Shaping a nanobody against a DUF3795 domain-containing protein

A phenylalanine near the end of the target, a DUF3795 domain-containing protein, marks a site built from helices and loops.

Target sequence: MGLEELKELKELTAPCGLDCFNCPFYLANDNEELRKQIQAGALSGGYTLSEGEAVCKGCRRENGLIPIRRTHELGLCKVYKCISLKDIESCADCSDFPCDNLHPWADLASVVPHNTKVYNLALIRKMGLEKWAQEKAKSVRETYFNHKFDI

Starting nanobody: EVQLQASGGGLVQAGGSLRLSCAASGSGFLVFYMAWYRQSPGKERELVAKSDLVSTYYADSVKGRFTISNDAAKNTVDLQMNSLKPEDTAVYYCNANIFTPPSSDDGGLDVWGQGTQVTVSS

Structure prediction before any mutation:
Amino acid sequence: MGLEELKELKELTAPCGLDCFNCPFYLANDNEELRKQIQAGALSGGYTLSEGEAVCKGCRRENGLIPIRRTHELGLCKVYKCISLKDIESCADCSDFPCDNLHPWADLASVVPHNTKVYNLALIRKMGLEKWAQEKAKSVRETYFNHKFDI
Amino acid sequence: EVQLQASGGGLVQAGGSLRLSCAASGSGFLVFYMAWYRQSPGKERELVAKSDLVSTYYADSVKGRFTISNDAAKNTVDLQMNSLKPEDTAVYYCNANIFTPPSSDDGGLDVWGQGTQVTVSS
């Protein structure tokens, strides 16, 4: 993986361990049809999203206030605020890892990849960011998506 | 409040087809994904098919026979079930993962429809 690809990967891996590079809202930056589908679904659900609100650049580039948080006035992401106050780049670098900000109870559904946070961070600590992204990130998301896990 | 309305179940002969439909209705929500689950008597509920805006999933038992399709503009998901077998007999449940402010920091909320019976006779 080249230096520019690794830099991009770092920007698109959330401090909390989410793989933004696989997120529909991130992918919509380069996929107009996907962006339009997001806007249409929001409108059907009672929201009007501008073009800028229907995409996401990842929390690092959005400074912890991604469009869904801005649109719904949810405030700054607690994890992003925490890593900024500690002057660290990721929860994978935190001496207090894992902590209650990463508690899986915050995920409301077993099929949403939010519950992948701690496992992704542990994998990143063990094998490194690049190897995790190449070998694990997609399969971890697919396991959550499919409700299928064989050990 | 967000509700899921499922329709299209019924009785069919083996080899036949059915189409299930599910629509999310309400105000103040955004759908992250929609899915179909099923549950046969004495068994755990299982994921049959799931669709978000970028990917689809099918259980191995239905691949090639079932097709999930999503209409984001209507917040609907359909399941076309072809080449039905007696083992497809189950109650089918629609599921959506949604965001309804001010529900949580980053979490989605699972909403479930009422089940619809699919019965495949031999």
């Amino acid at each position: 993986m080249g230096l520019e690809e690794l830099k991009e990967l770092k920007e698109l891996t959330a401090p909390c361990g989410l793989d933004c590079f696989n997120c529909p809202f991130y992918l919509a930056n380069d996929n107009e049809e996907l962006r339009k589908q997001i806007q249409a679904g929001a409108l059907s659900g009672g929201y009007t999203l501008s073009e800028g609100e229907a995409v996401c650049k990842g929390c690092r580039r959005e400074n912890g206030l991604i469009p869904i948080r801005r649109t719904h006035e949810l405030g700054l992401c607690k994890v992003y605020k925490c890593i900024s106050l500690k002057d660290i780049e990721s929860c994978a670098d935190c001496s207090d890892f894992p902590c209650d900000n990463l508690h899986p109870w915050a995920d409301l559904a077993s099929v949403v990849p939010h519950n992948t946070k701690v496992y992704n961070l542990a994998l990143i600590r063990k094998m490194g960011l690049e190897k995790w992204a190449q070998e694990k990130a997609k399969s971890v998301r697919e396991t959550y998506f499919n409700h299928k896990f064989d050990i | 409040e967000v509700q899921l309305q499922a329709s299209g179940g019924g009785l069919v002969q083996a080899g036949g087809s059915l189409r299930l439909s599910c629509a999310a209705s309400g105000s103040g929500f955004l759908v992250f994904y929609m899915a179909w689950y099923r549950q046969s008597p004495g068994k755990e509920r299982e994921l049959v098919a799931k669709s978000d805006l970028v990917s689809t999933y099918y259980a191995d038992s239905v691949k090639g026979r079932f097709t999930i399709s999503n209409d984001a503009a209507k917040n609907t998901v359909d399941l076309q079930m072809n080449s039905l077998k007696p083992e497809d007999t189950a109650v089918y449940y629609c599921n959506a993962n949604i965001f309804t402010p001010p529900s949580s920091d980053d979490g989605g909320l699972d909403v479930w429809g009422q089940g619809t019976q699919v019965t495949v006779s031999s």

All structures and the effect of every change come from computer prediction, not measurement. Numbering runs sequentially along each chain, and residues belong to the nanobody unless marked as the target's. Each design modifies the working design, initially the starting nanobody.

1. Phe99 in CDR3 rests against target Ile68, His72 and Leu74. How would a design differing only by F99L compare? Its predicted affinity is lower, so Phe99 stays. No reliable binding pose emerges, but leucine may fit this patch less well.

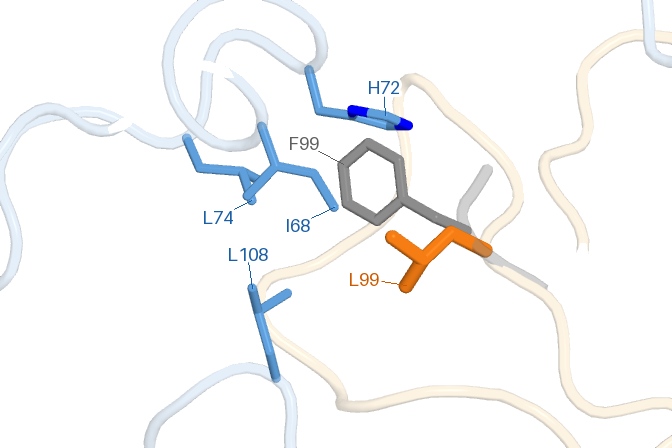
F99L is shown near target Ile68, His72 and Leu74, with the old side chain gray, the new one orange and target residues blue. Throughout, dashed lines are the polar contacts of just the one model drawn; the discussion ignores those that don't recur across predictions.

2. Val54 in CDR2 touches target Pro24 and Leu34. Does V54D raise, lower or preserve binding? It sharply lowers predicted binding and is dropped. The pose is uncertain; in this setting, a charge beside nonpolar residues may be costly.

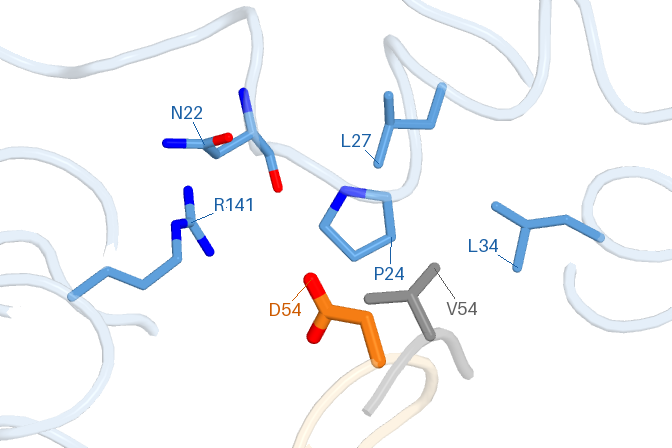
V54D is shown with target Pro24 and Leu34.

3. Leu53 in CDR2 contacts target Leu34, Gln37 and Ile38, Phe99 covers the patch around target His72, and Gly107 in CDR3 grazes target His114. Can you order L53A+F99L+G107K without losing binding? No, binding is expected to drop, and the working design stands. No dependable pose explains why, though F99L is already unfavorable alone.

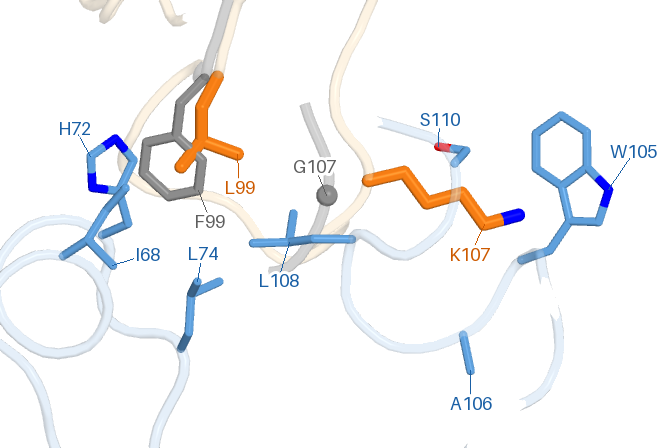
F99L+G107K is shown with target His72, Leu74 and Trp105.

4. Leu30 in CDR1 touches target Ala42, Asp52 in CDR2 skims target Pro24 and Phe145, and Gly107 grazes target His114. How would L30F+D52N+G107V compare? Predicted affinity is higher, and this becomes the working design. The pose shifts: Phe30 reaches target Phe25, Ile38, Gly41, Ala42 and Tyr47, Asn52 settles against target Phe145, and Val107 brushes target Trp105 and Ser110. Phe99 gains target Leu108, while Ala72 loses a backbone hydrogen bond to target Gly41. The new ring plausibly fills a hydrophobic hollow, but no single change can take the credit.

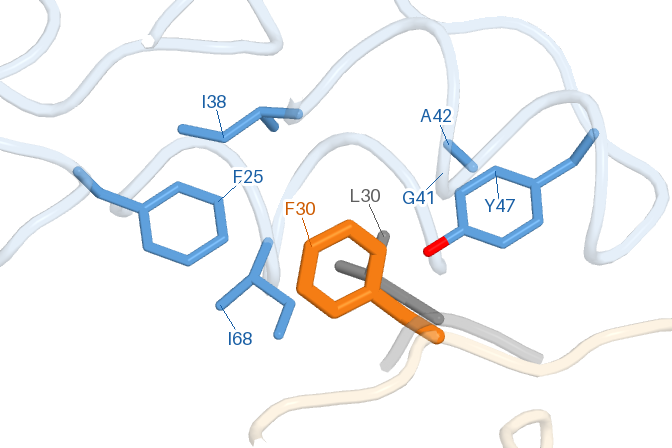
L30F is shown with target Phe25, Ile38, Ala42 and Tyr47.

5. Gly108 in CDR3 lightly touches target Ser110. What does G108T do to binding? It roughly preserves predicted binding and is not adopted. Threonine forms a hydrogen bond to that serine, perhaps merely replacing bonds to water.

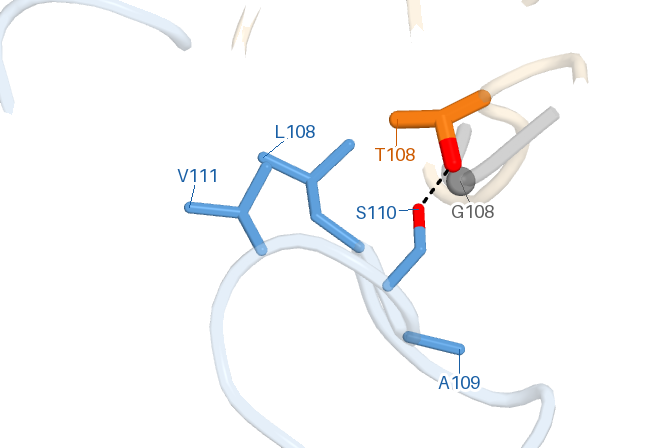
G108T is shown with target Ser110 and Val111.

6. In CDR2, Ser55 and Tyr57 lean on target Phe145, with Tyr57 also meeting target Asn146; Phe99 covers its patch around target His72. Is S55K+Y57F+F99Y safe to order? No, predicted binding falls steeply, so none is kept. Without a trustworthy pose, crowding by lysine or burial of the Tyr99 hydroxyl remain guesses.

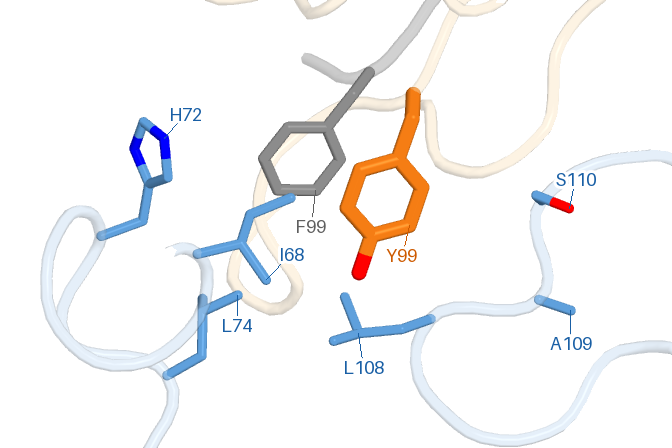
F99Y is overlaid on the earlier pose near target Ile68, His72 and Leu74.

7. Gly28 in CDR1 shares a backbone hydrogen bond with target Gly45. How would a version with G28K compare? Its computed affinity is higher, and Lys28 is carried forward. The bond survives, and the side chain lies against target Tyr47, suggesting that lysine's long hydrocarbon stem adds useful packing.

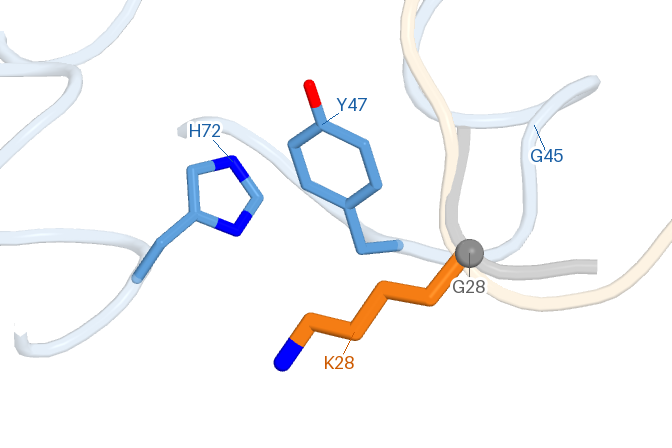
G28K is shown with target Gly45 and Tyr47.

8. Phe30 fills the hollow around target Phe25 and Ile38, while Val107 brushes target Ser110. Does F30L+V107G strengthen, weaken or preserve binding? It greatly weakens predicted binding and is discarded. Leu30 retains only target Ala42, although Gly107 gains a backbone hydrogen bond with target Leu108. Lys50 loses its hydrogen bond to target His147, and Ser55 its contact with target Phe145. Underfilling the hollow is a likely contributor, though the changes are not separated.

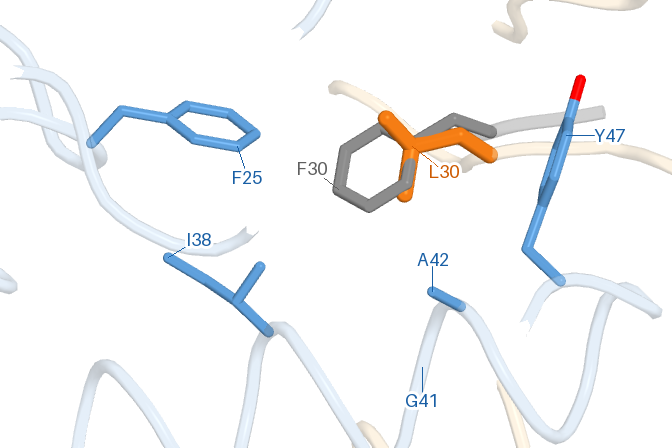
F30L is shown with target Phe25, Ile38 and Ala42.

9. Lys28 engages target Gly45 and Tyr47, and Leu53 sits against target Leu34, Gln37 and Ile38. Can you order K28E+L53R without worry? No, a large loss of binding is predicted, and the working design stays. The complex cannot be placed reliably. Arginine may suit the largely nonpolar helix face poorly, and the charge reversal could also matter.

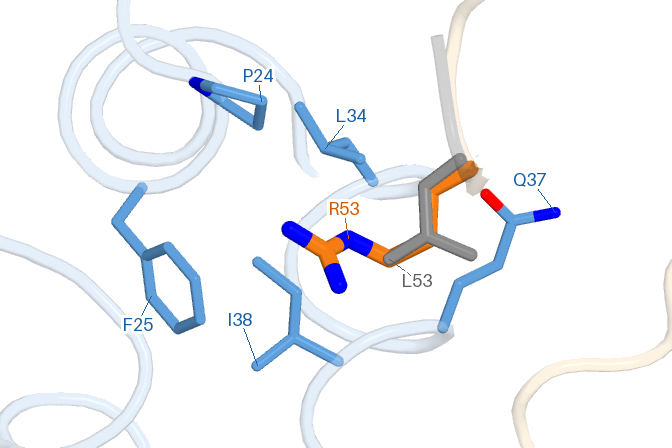
L53R is overlaid on the earlier pose near target Leu34, Gln37 and Ile38.

10. Phe99 contacts target Ile68, His72, Leu74 and Leu108, while neighboring Thr100 has no consistent partner. How would F99T+T100P compare? Modelled affinity is higher, and both changes are kept. Thr99 still touches target Ile68 and His72, adding a hydrogen bond to the histidine, and Pro100 takes over target Leu74. Lys28 gains a hydrogen bond to the backbone of target Thr71, while Phe30, Leu53 and Pro101 lose packing against target Tyr47, Gln37 and His72, respectively. The pair appears to share the ring's former job, with proline possibly stiffening the loop.

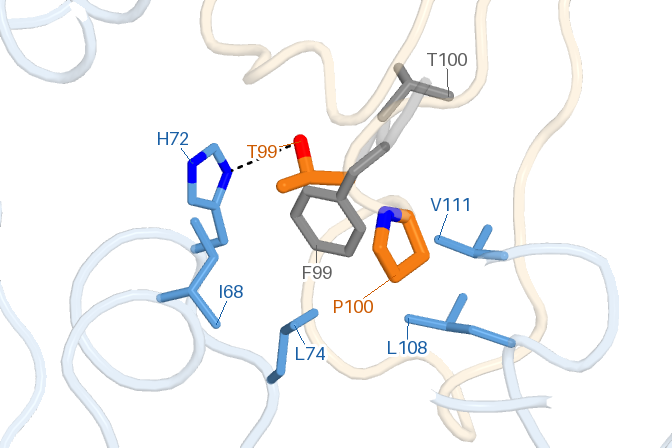
F99T+T100P is shown with target Ile68, His72 and Leu74.

11. Val54 still touches target Pro24 and Leu34. Does V54D raise, lower or preserve binding now? Predicted binding is about the same, and valine stays. Asp54 retains target Pro24, the Lys74 backbone gains a hydrogen bond to target Ser44, and Ala72 loses target Gln37. The contrast with design 2 suggests that tolerance depends on the surrounding sequence, though the contacts do not show why.

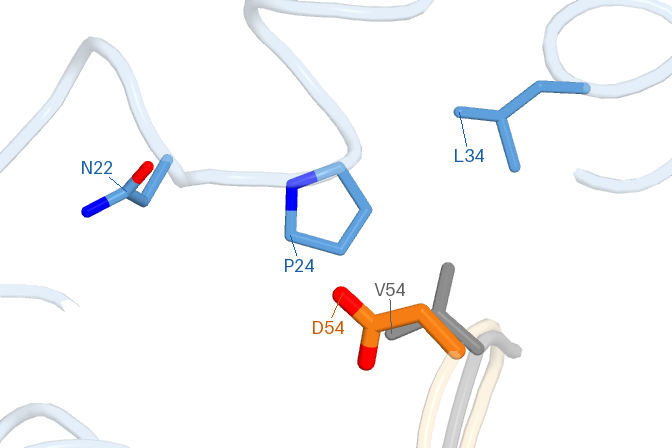
V54D is shown with target Asn22, Pro24 and Leu34.

12. In CDR1, Phe29 rests on target Gly45 and shares a backbone hydrogen bond with it, while Tyr33 meets target Val111; Pro101 in CDR3 skims target Leu74. Could you order F29Y+Y33R+P101L and keep binding? No, computed binding drops heavily, and all three are set aside. No clear pose is available, though putting arginine beside a nonpolar valine is one possible cause.

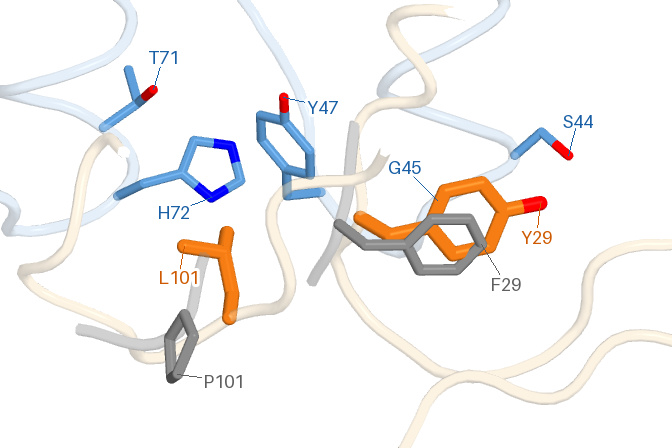
F29Y+P101L is overlaid on the earlier pose near target Gly45, Tyr47 and His72.

13. In CDR3, Asn97 contacts target Val111 and Pro100 contacts target Leu74. How would N97Y+P100A compare? Predicted affinity is far lower, so neither is kept. Tyr97 touches target Ser110 and hydrogen bonds to its backbone, but Ala100 has no lasting contact. Some packing is gained elsewhere, yet Lys28 loses its bond to target Thr71, and Leu47 and Tyr57 part from target His147 and Phe145, respectively. The pair seems to disturb the wider fit.

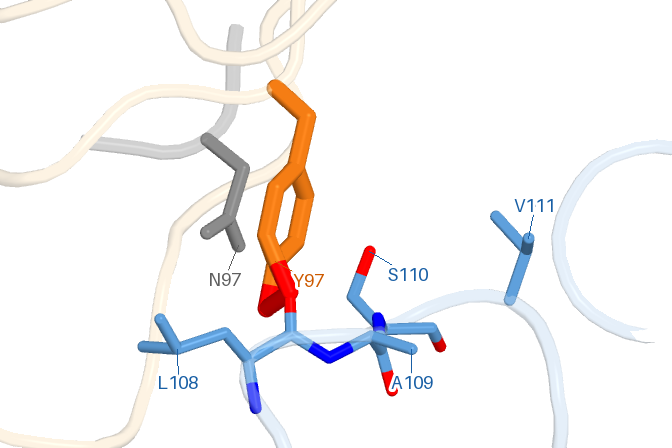
N97Y is shown with target Ser110 and Val111.

14. Asn52 lies against target Phe145. What does N52V do to binding? It lowers predicted binding drastically, and Asn52 remains. With the pose unresolved, the reason is uncertain: branched valine may fit badly, or the asparagine amide may support CDR2's shape.

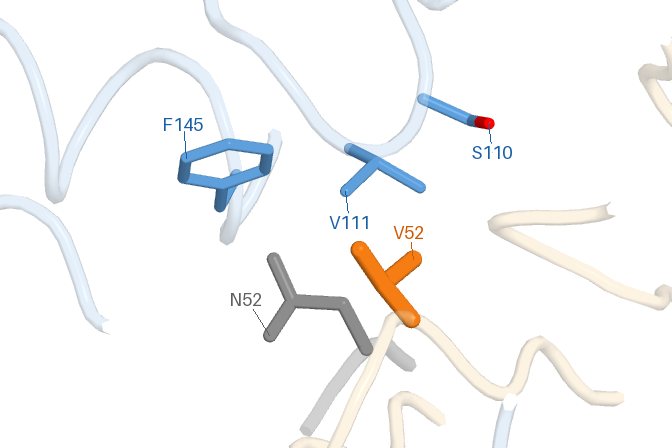
N52V is shown with target Val111 and Phe145.

15. Phe30 nestles against target Phe25, Ile38 and Ala42, and Asp110 in CDR3 grazes target Ser110. Is F30L+D110G safe to order? No, binding is expected to fall greatly, and the pair is dropped. No convincing pose emerges. The result echoes design 8, pointing toward the missing ring, although glycine could also loosen CDR3.

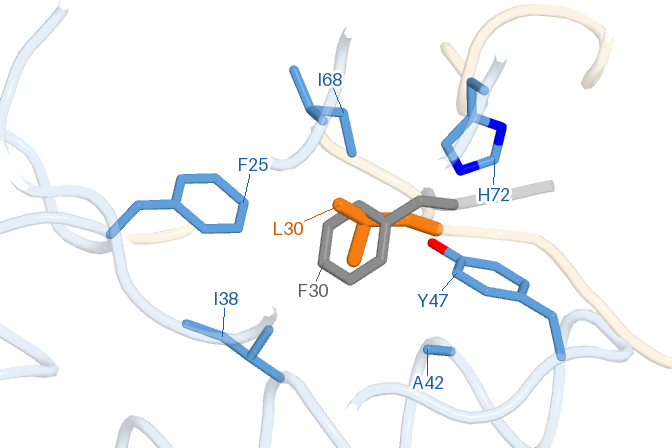
F30L is overlaid on the earlier pose near target Phe25, Ile38 and Ala42.

The best overall is design 10, which carries G28K+L30F+D52N+F99T+T100P+G107V and is predicted to bind far better than the start.

Final sequence: EVQLQASGGGLVQAGGSLRLSCAASGSKFFVFYMAWYRQSPGKERELVAKSNLVSTYYADSVKGRFTISNDAAKNTVDLQMNSLKPEDTAVYYCNANITPPPSSDDVGLDVWGQGTQVTVSS

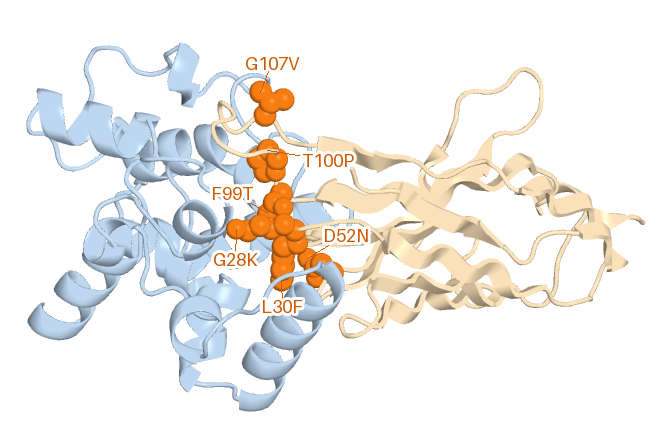
The final complex shows the target in pale blue and the nanobody in pale orange, with changed side chains as orange spheres.

In CDR1, the predictions favor an aromatic ring at position 30 against target Phe25, Ile38 and Ala42, and lysine at 28 along target Tyr47, with the backbone bonds to target Gly45 intact. In CDR2, they favor asparagine at 52, joining Lys50, Ser55 and Tyr57 around target Phe145, and nonpolar Leu53 against target Leu34 and Ile38. In CDR3, they favor small, polar Thr99 paired with Pro100, across target Ile68, His72 and Leu74. Support for Lys28 and Asn52 comes from single changes, whereas that for Phe30, Leu53 and the CDR3 pair comes from combinations.

The predictions disfavor valine at 52, leucine replacing Phe99, and the combinations that shrink Phe30, remove Pro100 or put arginine at 33 or 53. Aspartate at 54 is tolerated in only one of two settings, and an extra hydrogen bond from position 108 brings no clear predicted gain.